Designing a minibinder against a bacterial single-stranded DNA-binding protein

The target, bacterial single-stranded DNA-binding protein: MASDNQITIVGNLTDDPELRYTANGAAVANFRVAYSTRIRDAAGNWTDGDTSFFTINCWRSLAENAAETLTRGSRVVVTGRLKQRSWENQEGEKRTVVEIEADDLGPSLKWATASVTKTSRSSSASSGGDWGAAVAAPVGASTDNEETPLDAG

The starting binder, a 65-residue miniprotein: HTYTFRFEEEEGDNYLEVTFTADSAEALEEQAKIFMNALKEQEFPKSFLKGAEKMMEEIKELEKQ

The two are predicted to dock like this:
Amino acid sequence: MASDNQITIVGNLTDDPELRYTANGAAVANFRVAYSTRIRDAAGNWTDGDTSFFTINCWRSLAENAAETLTRGSRVVVTGRLKQRSWENQEGEKRTVVEIEADDLGPSLKWATASVTKTSRSSSASSGGDWGAAVAAPVGASTDNEETPLDAG
Amino acid sequence: HTYTFRFEEEEGDNYLEVTFTADSAEALEEQAKIFMNALKEQEFPKSFLKGAEKMMEEIKELEKQ
Repeated sequence: MASDNQITIVGNLTDDPELRYTANGAAVANFRVAYSTRIRDAAGNWTDGDTSFFTINCWRSLAENAAETLTRGSRVVVTGRLKQRSWENQEGEKRTVVEIEADDLGPSLKWATASVTKTSRSSSASSGGDWGAAVAAPVGASTDNEETPLDAG
Repeated sequence: HTYTFRFEEEEGDNYLEVTFTADSAEALEEQAKIFMNALKEQEFPKSFLKGAEKMMEEIKELEKQ
């Protein structure tokens, strides 16, 4: 039987990601993303209510990049899959949680900017600026006409 | 067969959205049940659980059509 799921979650980290390595050398990182409800107090003001968390796990290069990029309070966009984990604690009680196994993620840019460094070397750079066509990419030691790819916009 | 569940914070832009895919409406219901039961064990707020309960009802209606 083919069953699957796909989840997208947008929220804020409660703490810095924790980066670990398995015995086989695979990187794994985990962090939590918080969701809050809002409630009205007796004066009619909105206040924070109950808070819920999703734990997100990511692997390999994604884990390393996430740990380097995200910190407590970062707003993140994550896509992945829900995974159920179950176990018995030492008292014989069954415990079940749902976690997210991330396929991809990035910082949310809705209210922030970010600088991106590719882990595979590339000459492409995101210099912020509306400089027109003056300087858009590195120009080699060319003696020809100064033709520059316009990458800035 | 697919079903998309979405939860948005009442004030703010944070949200989550999960799409379940299965070969049948009964298999969709099984996935959704696992999700809802886990939310209950993790003590998610009532507003979240109400959305999950509505999802269960909507999947059962799909099965009847």

The site is a surface formed mostly by the target's strands. The binder's second strand pairs, backbone to backbone, with target Asp4, Gln6, Thr8 and Val10, while its first helix and the following loop cover target Phe54, Leu82 and Val98. All structures and binding effects here are model predictions, and experiments might show otherwise. Residues belong to the binder unless marked as the target's.

What happens with leucine in place of Gln31 and glycine in place of Gln42? Predicted affinity falls. Both glutamines of the first helix hydrogen-bond to the target's backbone, Gln31 at Asp4 and Gln42 at Val98. Leu31 keeps only the packing against target Ser3, and Gly42 makes no lasting contact. The lost bonds may explain the decline, and the starting binder remains the best design so far.

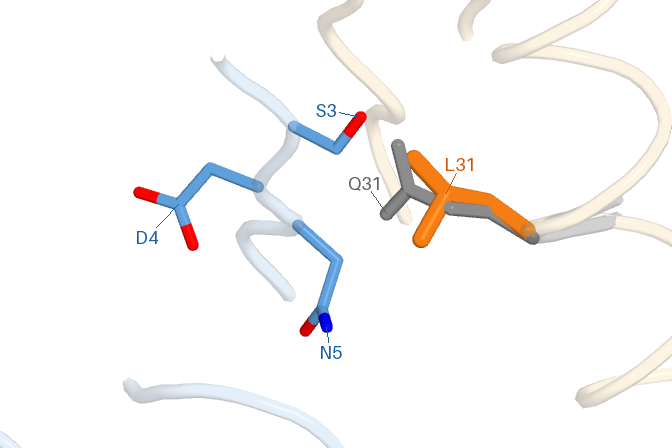
Leucine in place of Gln31 near target Ser3, Asp4 and Asn5, with the old side chain gray, the new one orange and target residues blue. These views use one predicted model apiece and draw its polar contacts as dashes; the text goes by what most predictions agree on, which may be fewer bonds.

How does the binder fare with alanine in place of Val18, leucine in place of Gln31 and valine in place of Met55? It is predicted to bind far worse. Val18 normally rests on target Ile7 and Leu82, while Met55, in the second helix, has no regular target contact. No reliable bound structure emerges, so contacts cannot explain the drop.

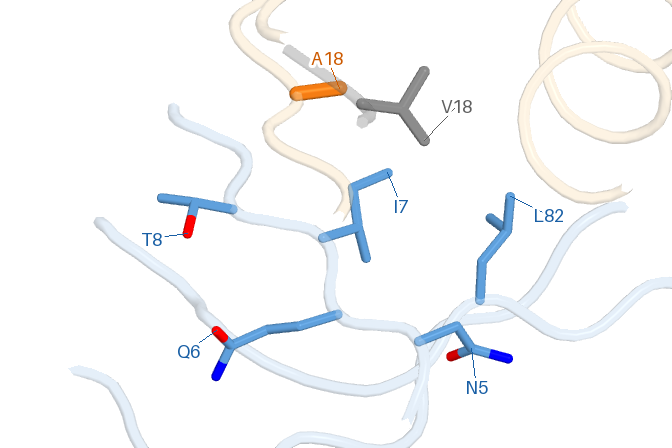
Alanine in place of Val18, with target Gln6, Ile7 and Leu82.

What about alanine in place of Val18 with tyrosine in place of Gln31? The variant ranks lower. Tyr31 lies along target Ser3, Asp4 and Asn5 and keeps the bond to Asp4, but Ala18 only grazes target Gln6 and Ile7. Reduced hydrophobic packing may contribute, though either mutation could be responsible.

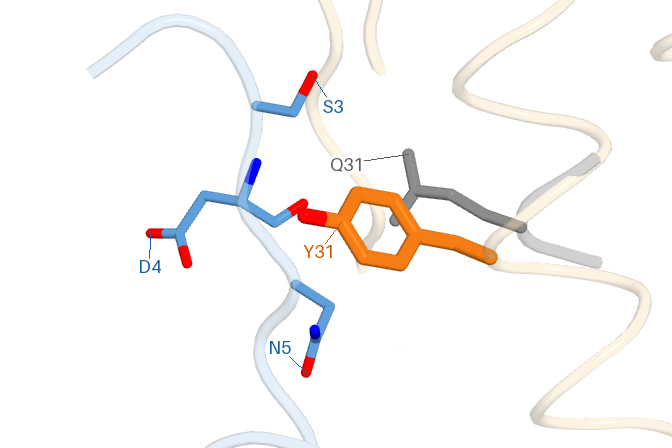
Tyrosine in place of Gln31, beside target Ser3, Asp4 and Asn5.

Does it help to put serine in place of Glu17 and arginine in place of Gln31? The calculation disfavors the pair. Ser17 keeps the strand's bond to target Thr8, which needs only backbone atoms, and Arg31 trades the bond to target Asp4 for bonds to target Ser3 and Asn5. Glu9 leaves target Tyr35 and Ser36, but other contacts form nearby, so the cause is unclear.

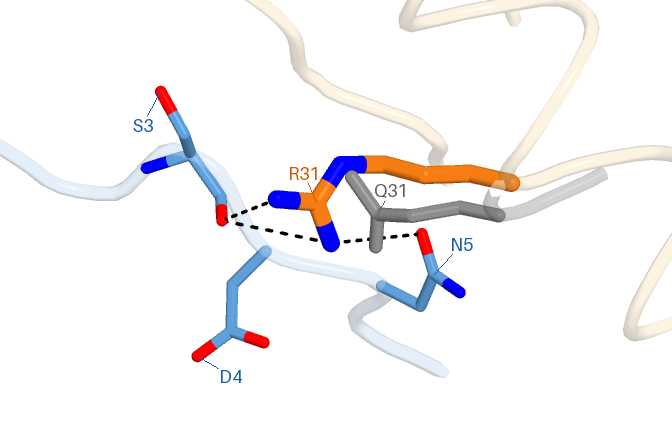
Arginine in place of Gln31, with target Ser3, Asp4 and Asn5.

What follows from alanine in place of Phe5, alanine in place of Val18 and glutamine in place of Glu41? The combination is predicted to be neutral. Position 5, in the first strand, stays out of the interface, Ala18 again loses its packing, and Gln41 lacks the glutamate's bond to target Thr96. A new backbone bond between Asp23 and target Ala2 may help compensate. The starting binder stays.

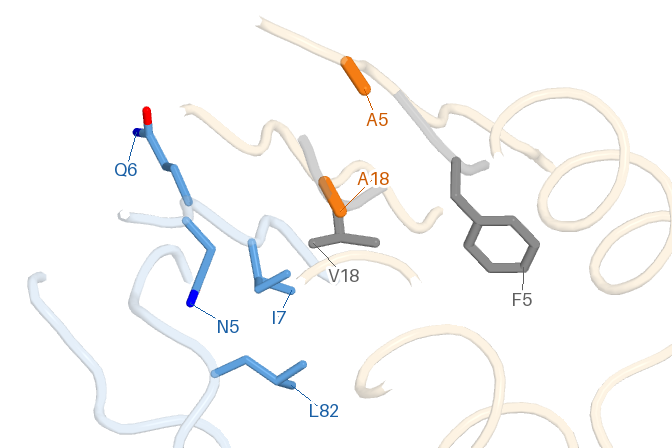
Alanine in place of both Val18 and Phe5, shown with target Ile7 and Leu82.

How does the first helix take tryptophan in place of Ala38 and tyrosine in place of Gln42? These mutations are predicted to be deleterious. Trp38 packs against target Val98, as the much smaller alanine already does, while Tyr42 gives up the glutamine's hold on target Val97 and Val98. The added bulk seems to buy little.

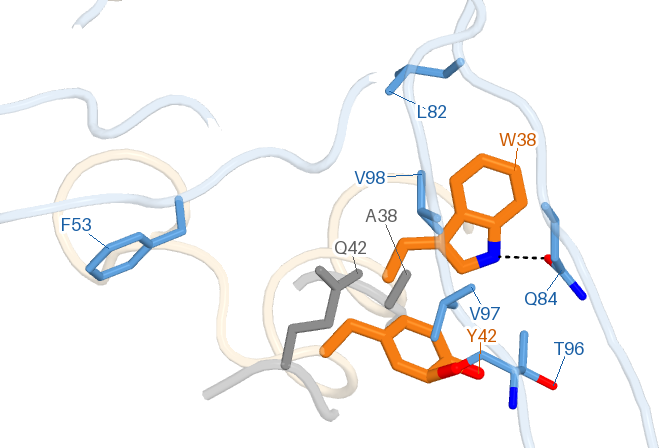
Tyrosine in place of Gln42 and tryptophan in place of Ala38, near target Phe53, Val97 and Val98.

And with isoleucine in place of Val18 and phenylalanine in place of Gln42? Predicted affinity drops. Ile18 adds target Asn5 to the valine's contacts, and Phe42 settles against target Phe53 and Phe54. However, a phenyl ring cannot replace the hydrogen bond to target Val98, and Asn14 loses its bond to target Asn12. The polar losses may outweigh the packing.

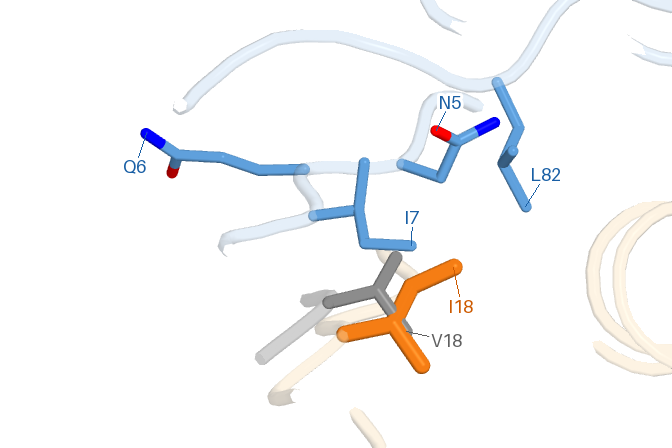
Isoleucine in place of Val18, among target Asn5, Ile7 and Leu82.

What comes of lysine in place of Glu17 and glycine in place of Gln42? Predicted affinity rises. Lys17 preserves the pairing with target Thr8. Gly42 now forms a backbone bond with target Phe53, perhaps because having no side chain allows a close approach, and Glu41 takes over the contacts with target Val97 and Val98. Gly42 made no such bond alongside Leu31 earlier, so context appears to matter. This variant becomes the best design so far.

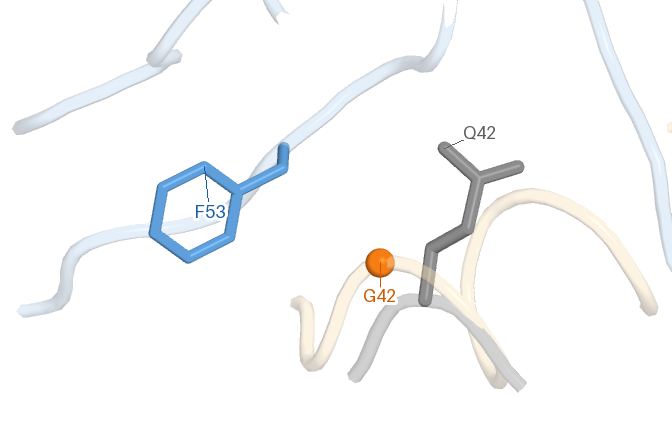
Glycine in place of Gln42 near target Phe53, with the old binder laid onto the new pose.

Does this design gain from glutamine in place of both Asn37 and Glu41? It is predicted to bind worse. Gln41 keeps the bond to target Val98, but the longer side chain at helix position 37 abandons target Gln84 for Thr96 and Val98. Gly42 also loses its bond to target Phe53, suggesting that the helix is less well seated.

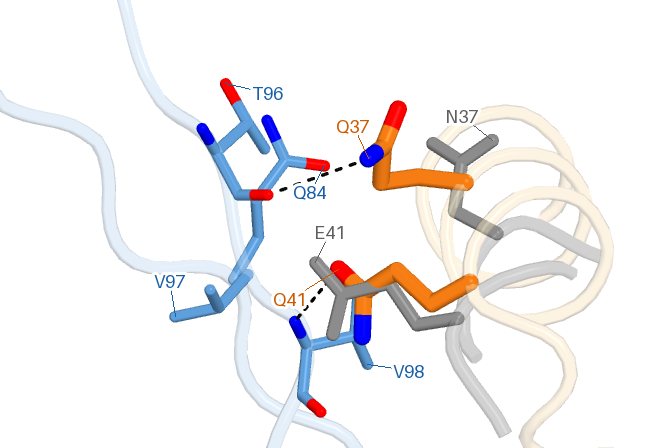
Glutamine in place of Glu41 and Asn37, with target Gln84, Thr96, Val97 and Val98.

What is the effect of tyrosine in place of Asp13, valine in place of Glu41 and isoleucine in place of Phe44? The variant ranks far lower. In its loop, Tyr13 keeps the aspartate's contacts with target Arg75 and Trp111. Valine's side chain cannot hydrogen-bond to target Val98, however, and Ile44 touches only target Phe54, where the ring also reached target Tyr35 and Ser52. Backbone bonds from Gly42 and Glu43 vanish too, so the end of the helix probably loosens.

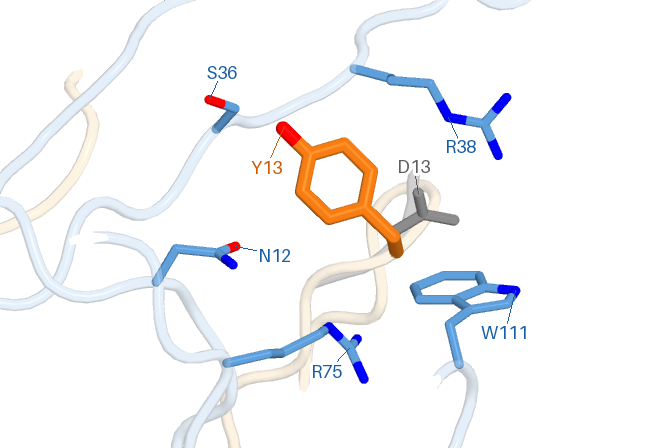
Tyrosine in place of Asp13, near target Arg75 and Trp111.

How about methionine in place of Leu16, serine in place of Phe20 and isoleucine in place of Phe44? The calculation strongly disfavors them. On the pairing strand, Met16 exchanges target Tyr35 for Ile9, and Ser20 hydrogen-bonds to target Asn5 instead of packing on it. Ile44 again misses target Tyr35 and Ser52. Uncovering that tyrosine is one plausible cost.

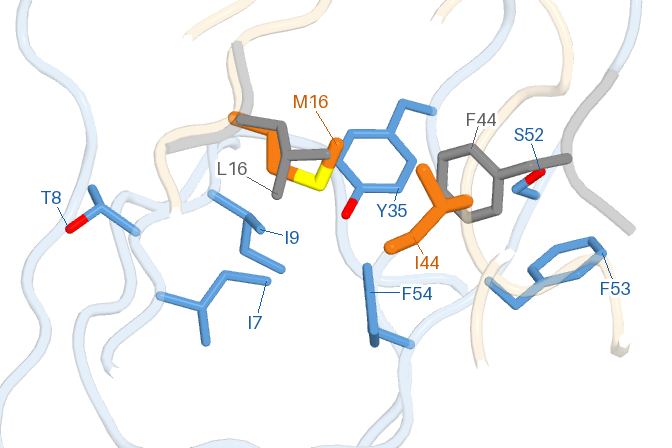
Methionine in place of Leu16 and isoleucine in place of Phe44, with target Ile7, Ile9, Tyr35 and Phe54.

What if the binder has aspartate in place of Glu11 and alanine in place of both Val18 and Pro45? Predicted affinity falls sharply. In the first strand, the shorter Asp11 loses target Tyr35 and lies against target Thr37 and Arg38, while Asn14 loses its bond to target Ser36. Ala18 still meets target Ile7, and Ala45 adds a backbone bond to target Ser52. These shifts do not clearly account for so large a fall.

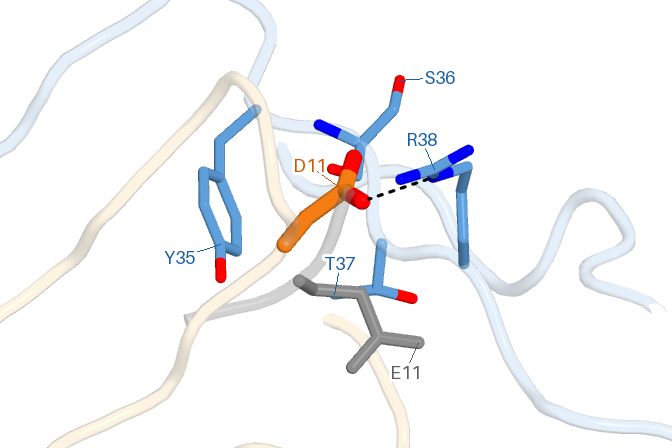
Aspartate in place of Glu11, beside target Tyr35, Ser36, Thr37 and Arg38.

Where do glutamine in place of Glu10, leucine in place of Gln31 and glutamine in place of Glu41 lead? Together they are predicted to be beneficial. Position 10 only brushes target Tyr35 either way, and Leu31 gives up hydrogen bonds to target Ser3 and Asn5. Gln41 keeps the bond to target Val98 and packs against it too, while Ala38 reaches target Phe54. A neutral amide may suit these valines better than a charge, though Gln41 also appeared in variants that gained nothing. All three mutations join the best design so far.

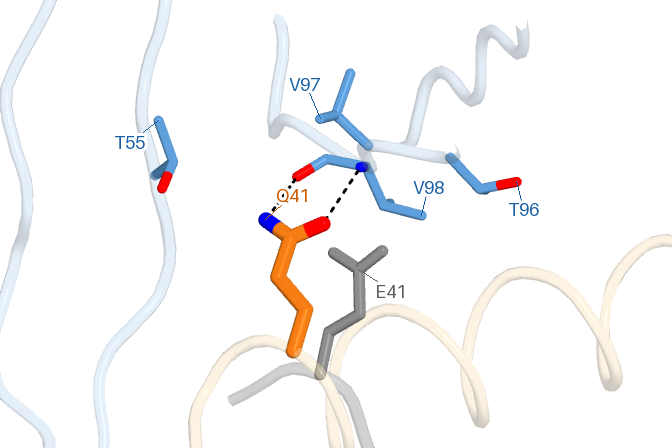
Glutamine in place of Glu41, alongside target Thr96, Val97 and Val98.

What results from phenylalanine in place of Asp23 and leucine in place of Asn37? The binder is predicted to bind much worse. Loop position 23 shifts from target Met1 to Ala2. Leu37 packs against target Gln84, Thr96 and Val98 but cannot make asparagine's hydrogen bond to Gln84. Phe35 and Ala38 lose target Leu82 and Phe54, respectively, which suggests a displaced helix.

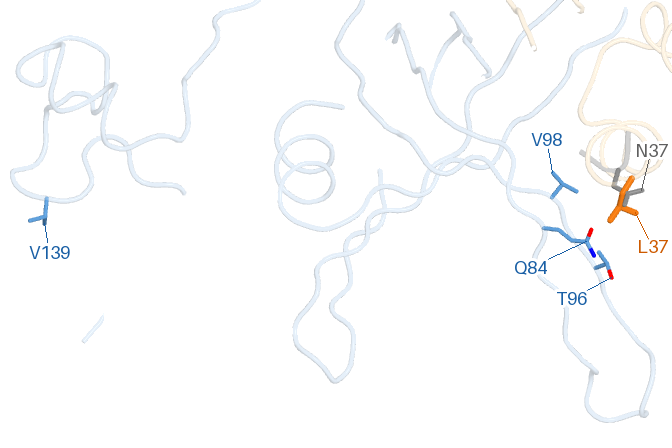
Leucine in place of Asn37, with target Gln84, Thr96 and Val98.

How does the design respond to alanine in place of Phe5 and glycine in place of Glu43? It ranks higher. Position 5 still has no steady target contact. Gly43 keeps the backbone bond to target Ser52 while shedding the glutamate's packing against target Phe53. Glycine may ease the turn out of the helix, but the contacts do not explain the gain. This is now the best design so far.

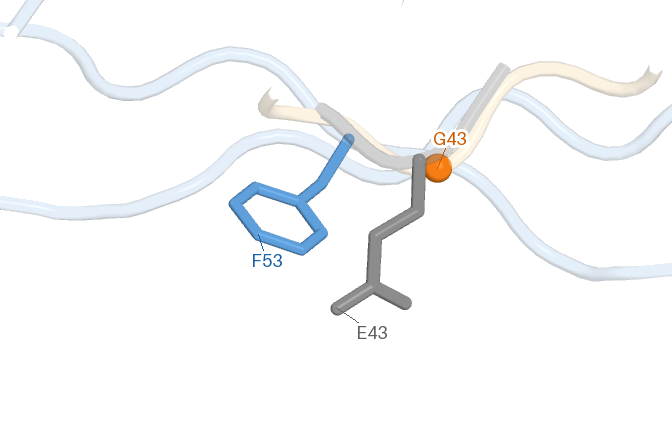
Glycine in place of Glu43, next to target Phe53.

What do alanine in place of Val18 and asparagine in place of Gln41 bring? They are predicted to be strongly deleterious. Gln41 hydrogen-bonds to the target's backbone at Thr96 and Val98, and asparagine, one carbon shorter, apparently cannot reach far enough to do so. Ala18 scarcely meets target Ile7, and Leu16 loses target Ile7 and Tyr35.

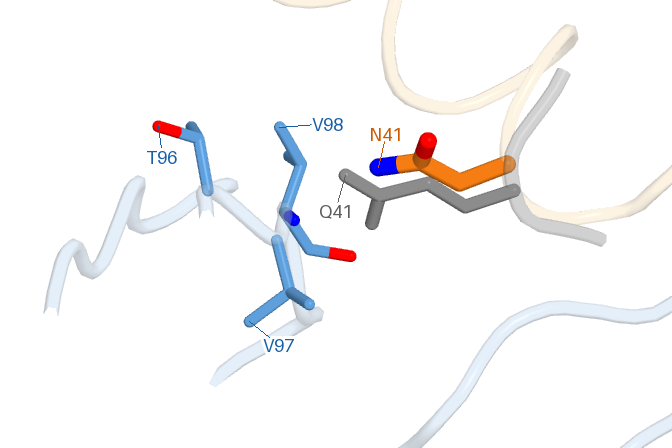
Asparagine in place of Gln41, near target Thr96, Val97 and Val98.

What about arginine in place of Tyr15 and glycine in place of Phe35? The variant ranks far lower. Tyr15 ordinarily covers target Thr8 and Val10, and Phe35 rests on target Leu82. Removing both rings strips away packing, and a mid-helix glycine could destabilize the fold, but the complex is modelled too uncertainly to tell.

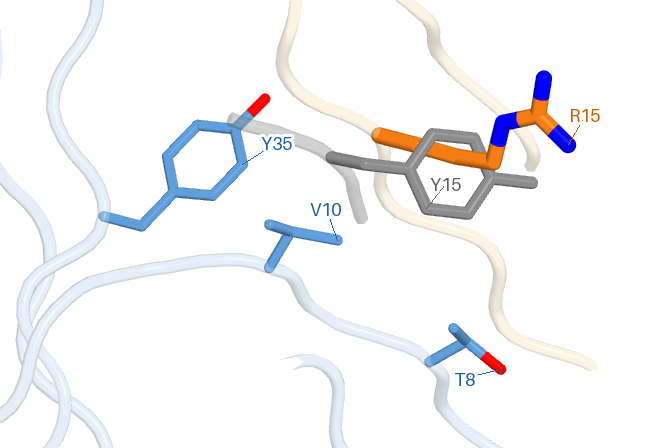
Arginine in place of Tyr15, with target Thr8, Val10 and Tyr35.

What happens with isoleucine in place of Gly42 and tryptophan in place of Phe44? Predicted affinity drops steeply. Ile42 packs against target Phe54 and bonds through its backbone to target Ser52, but the pairing with target Phe53 is gone. Trp44 keeps target Tyr35 and Phe54 while losing Ser52. Gln41 loses its bond to target Val98, so the larger side chains may crowd this corner.

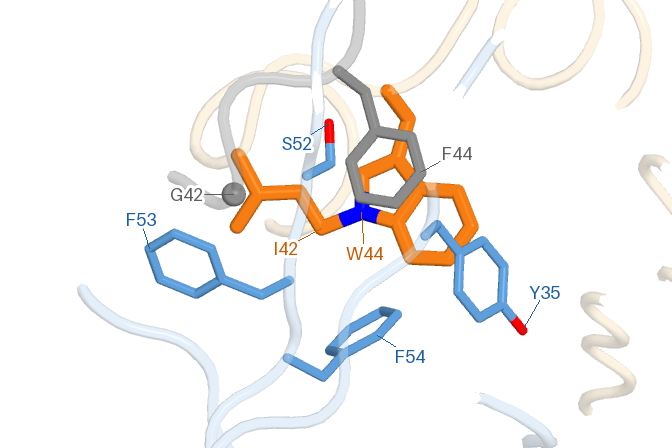
Tryptophan in place of Phe44 and isoleucine in place of Gly42, among target Tyr35, Ser52, Phe53 and Phe54.

The best design overall carries Ala5, Gln10, Lys17, Leu31, Gln41, Gly42 and Gly43. It is predicted to bind far better than the start, with a confidently modelled interface.

Its sequence: HTYTARFEEQEGDNYLKVTFTADSAEALEELAKIFMNALKQGGFPKSFLKGAEKMMEEIKELEKQ

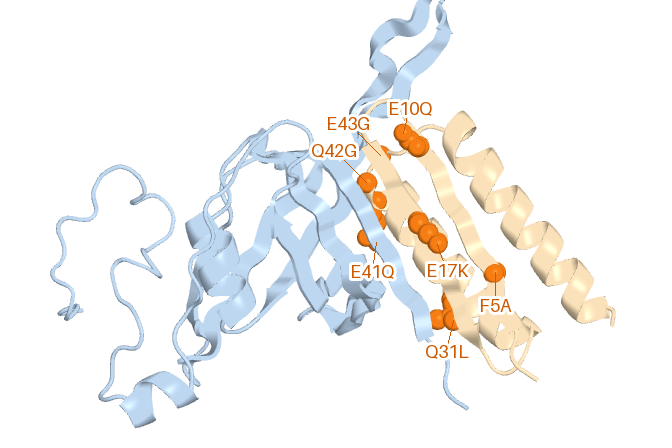
The final complex, with the target pale blue, the binder pale orange and side chains that differ from the start as orange spheres.

What, then, does this target want? Every variant combines mutations, so single preferences are inferences. The predictions favor a strand that pairs with target Asp4 through Val10 and carries hydrophobic or aromatic side chains: Tyr15 over target Thr8 and Val10, Leu16 against target Ile7, Tyr35 and Phe54, Val18 on target Ile7, and Phe20 on target Asn5.

Along the helix, they favor Phe35 on target Leu82, a small residue at 38, a short amide at 37 for target Gln84, and a longer amide at 41 for the target's backbone at Thr96 and Val98. Glycines at 42 and 43 accompany backbone bonds to target Phe53 and Ser52, and Phe44 spans target Tyr35 and Phe54. The predictions argue against bulky hydrophobic residues at 42, shortening 41, replacing Asn37 or Phe44, and trimming Val18, although one variant tolerates alanine there.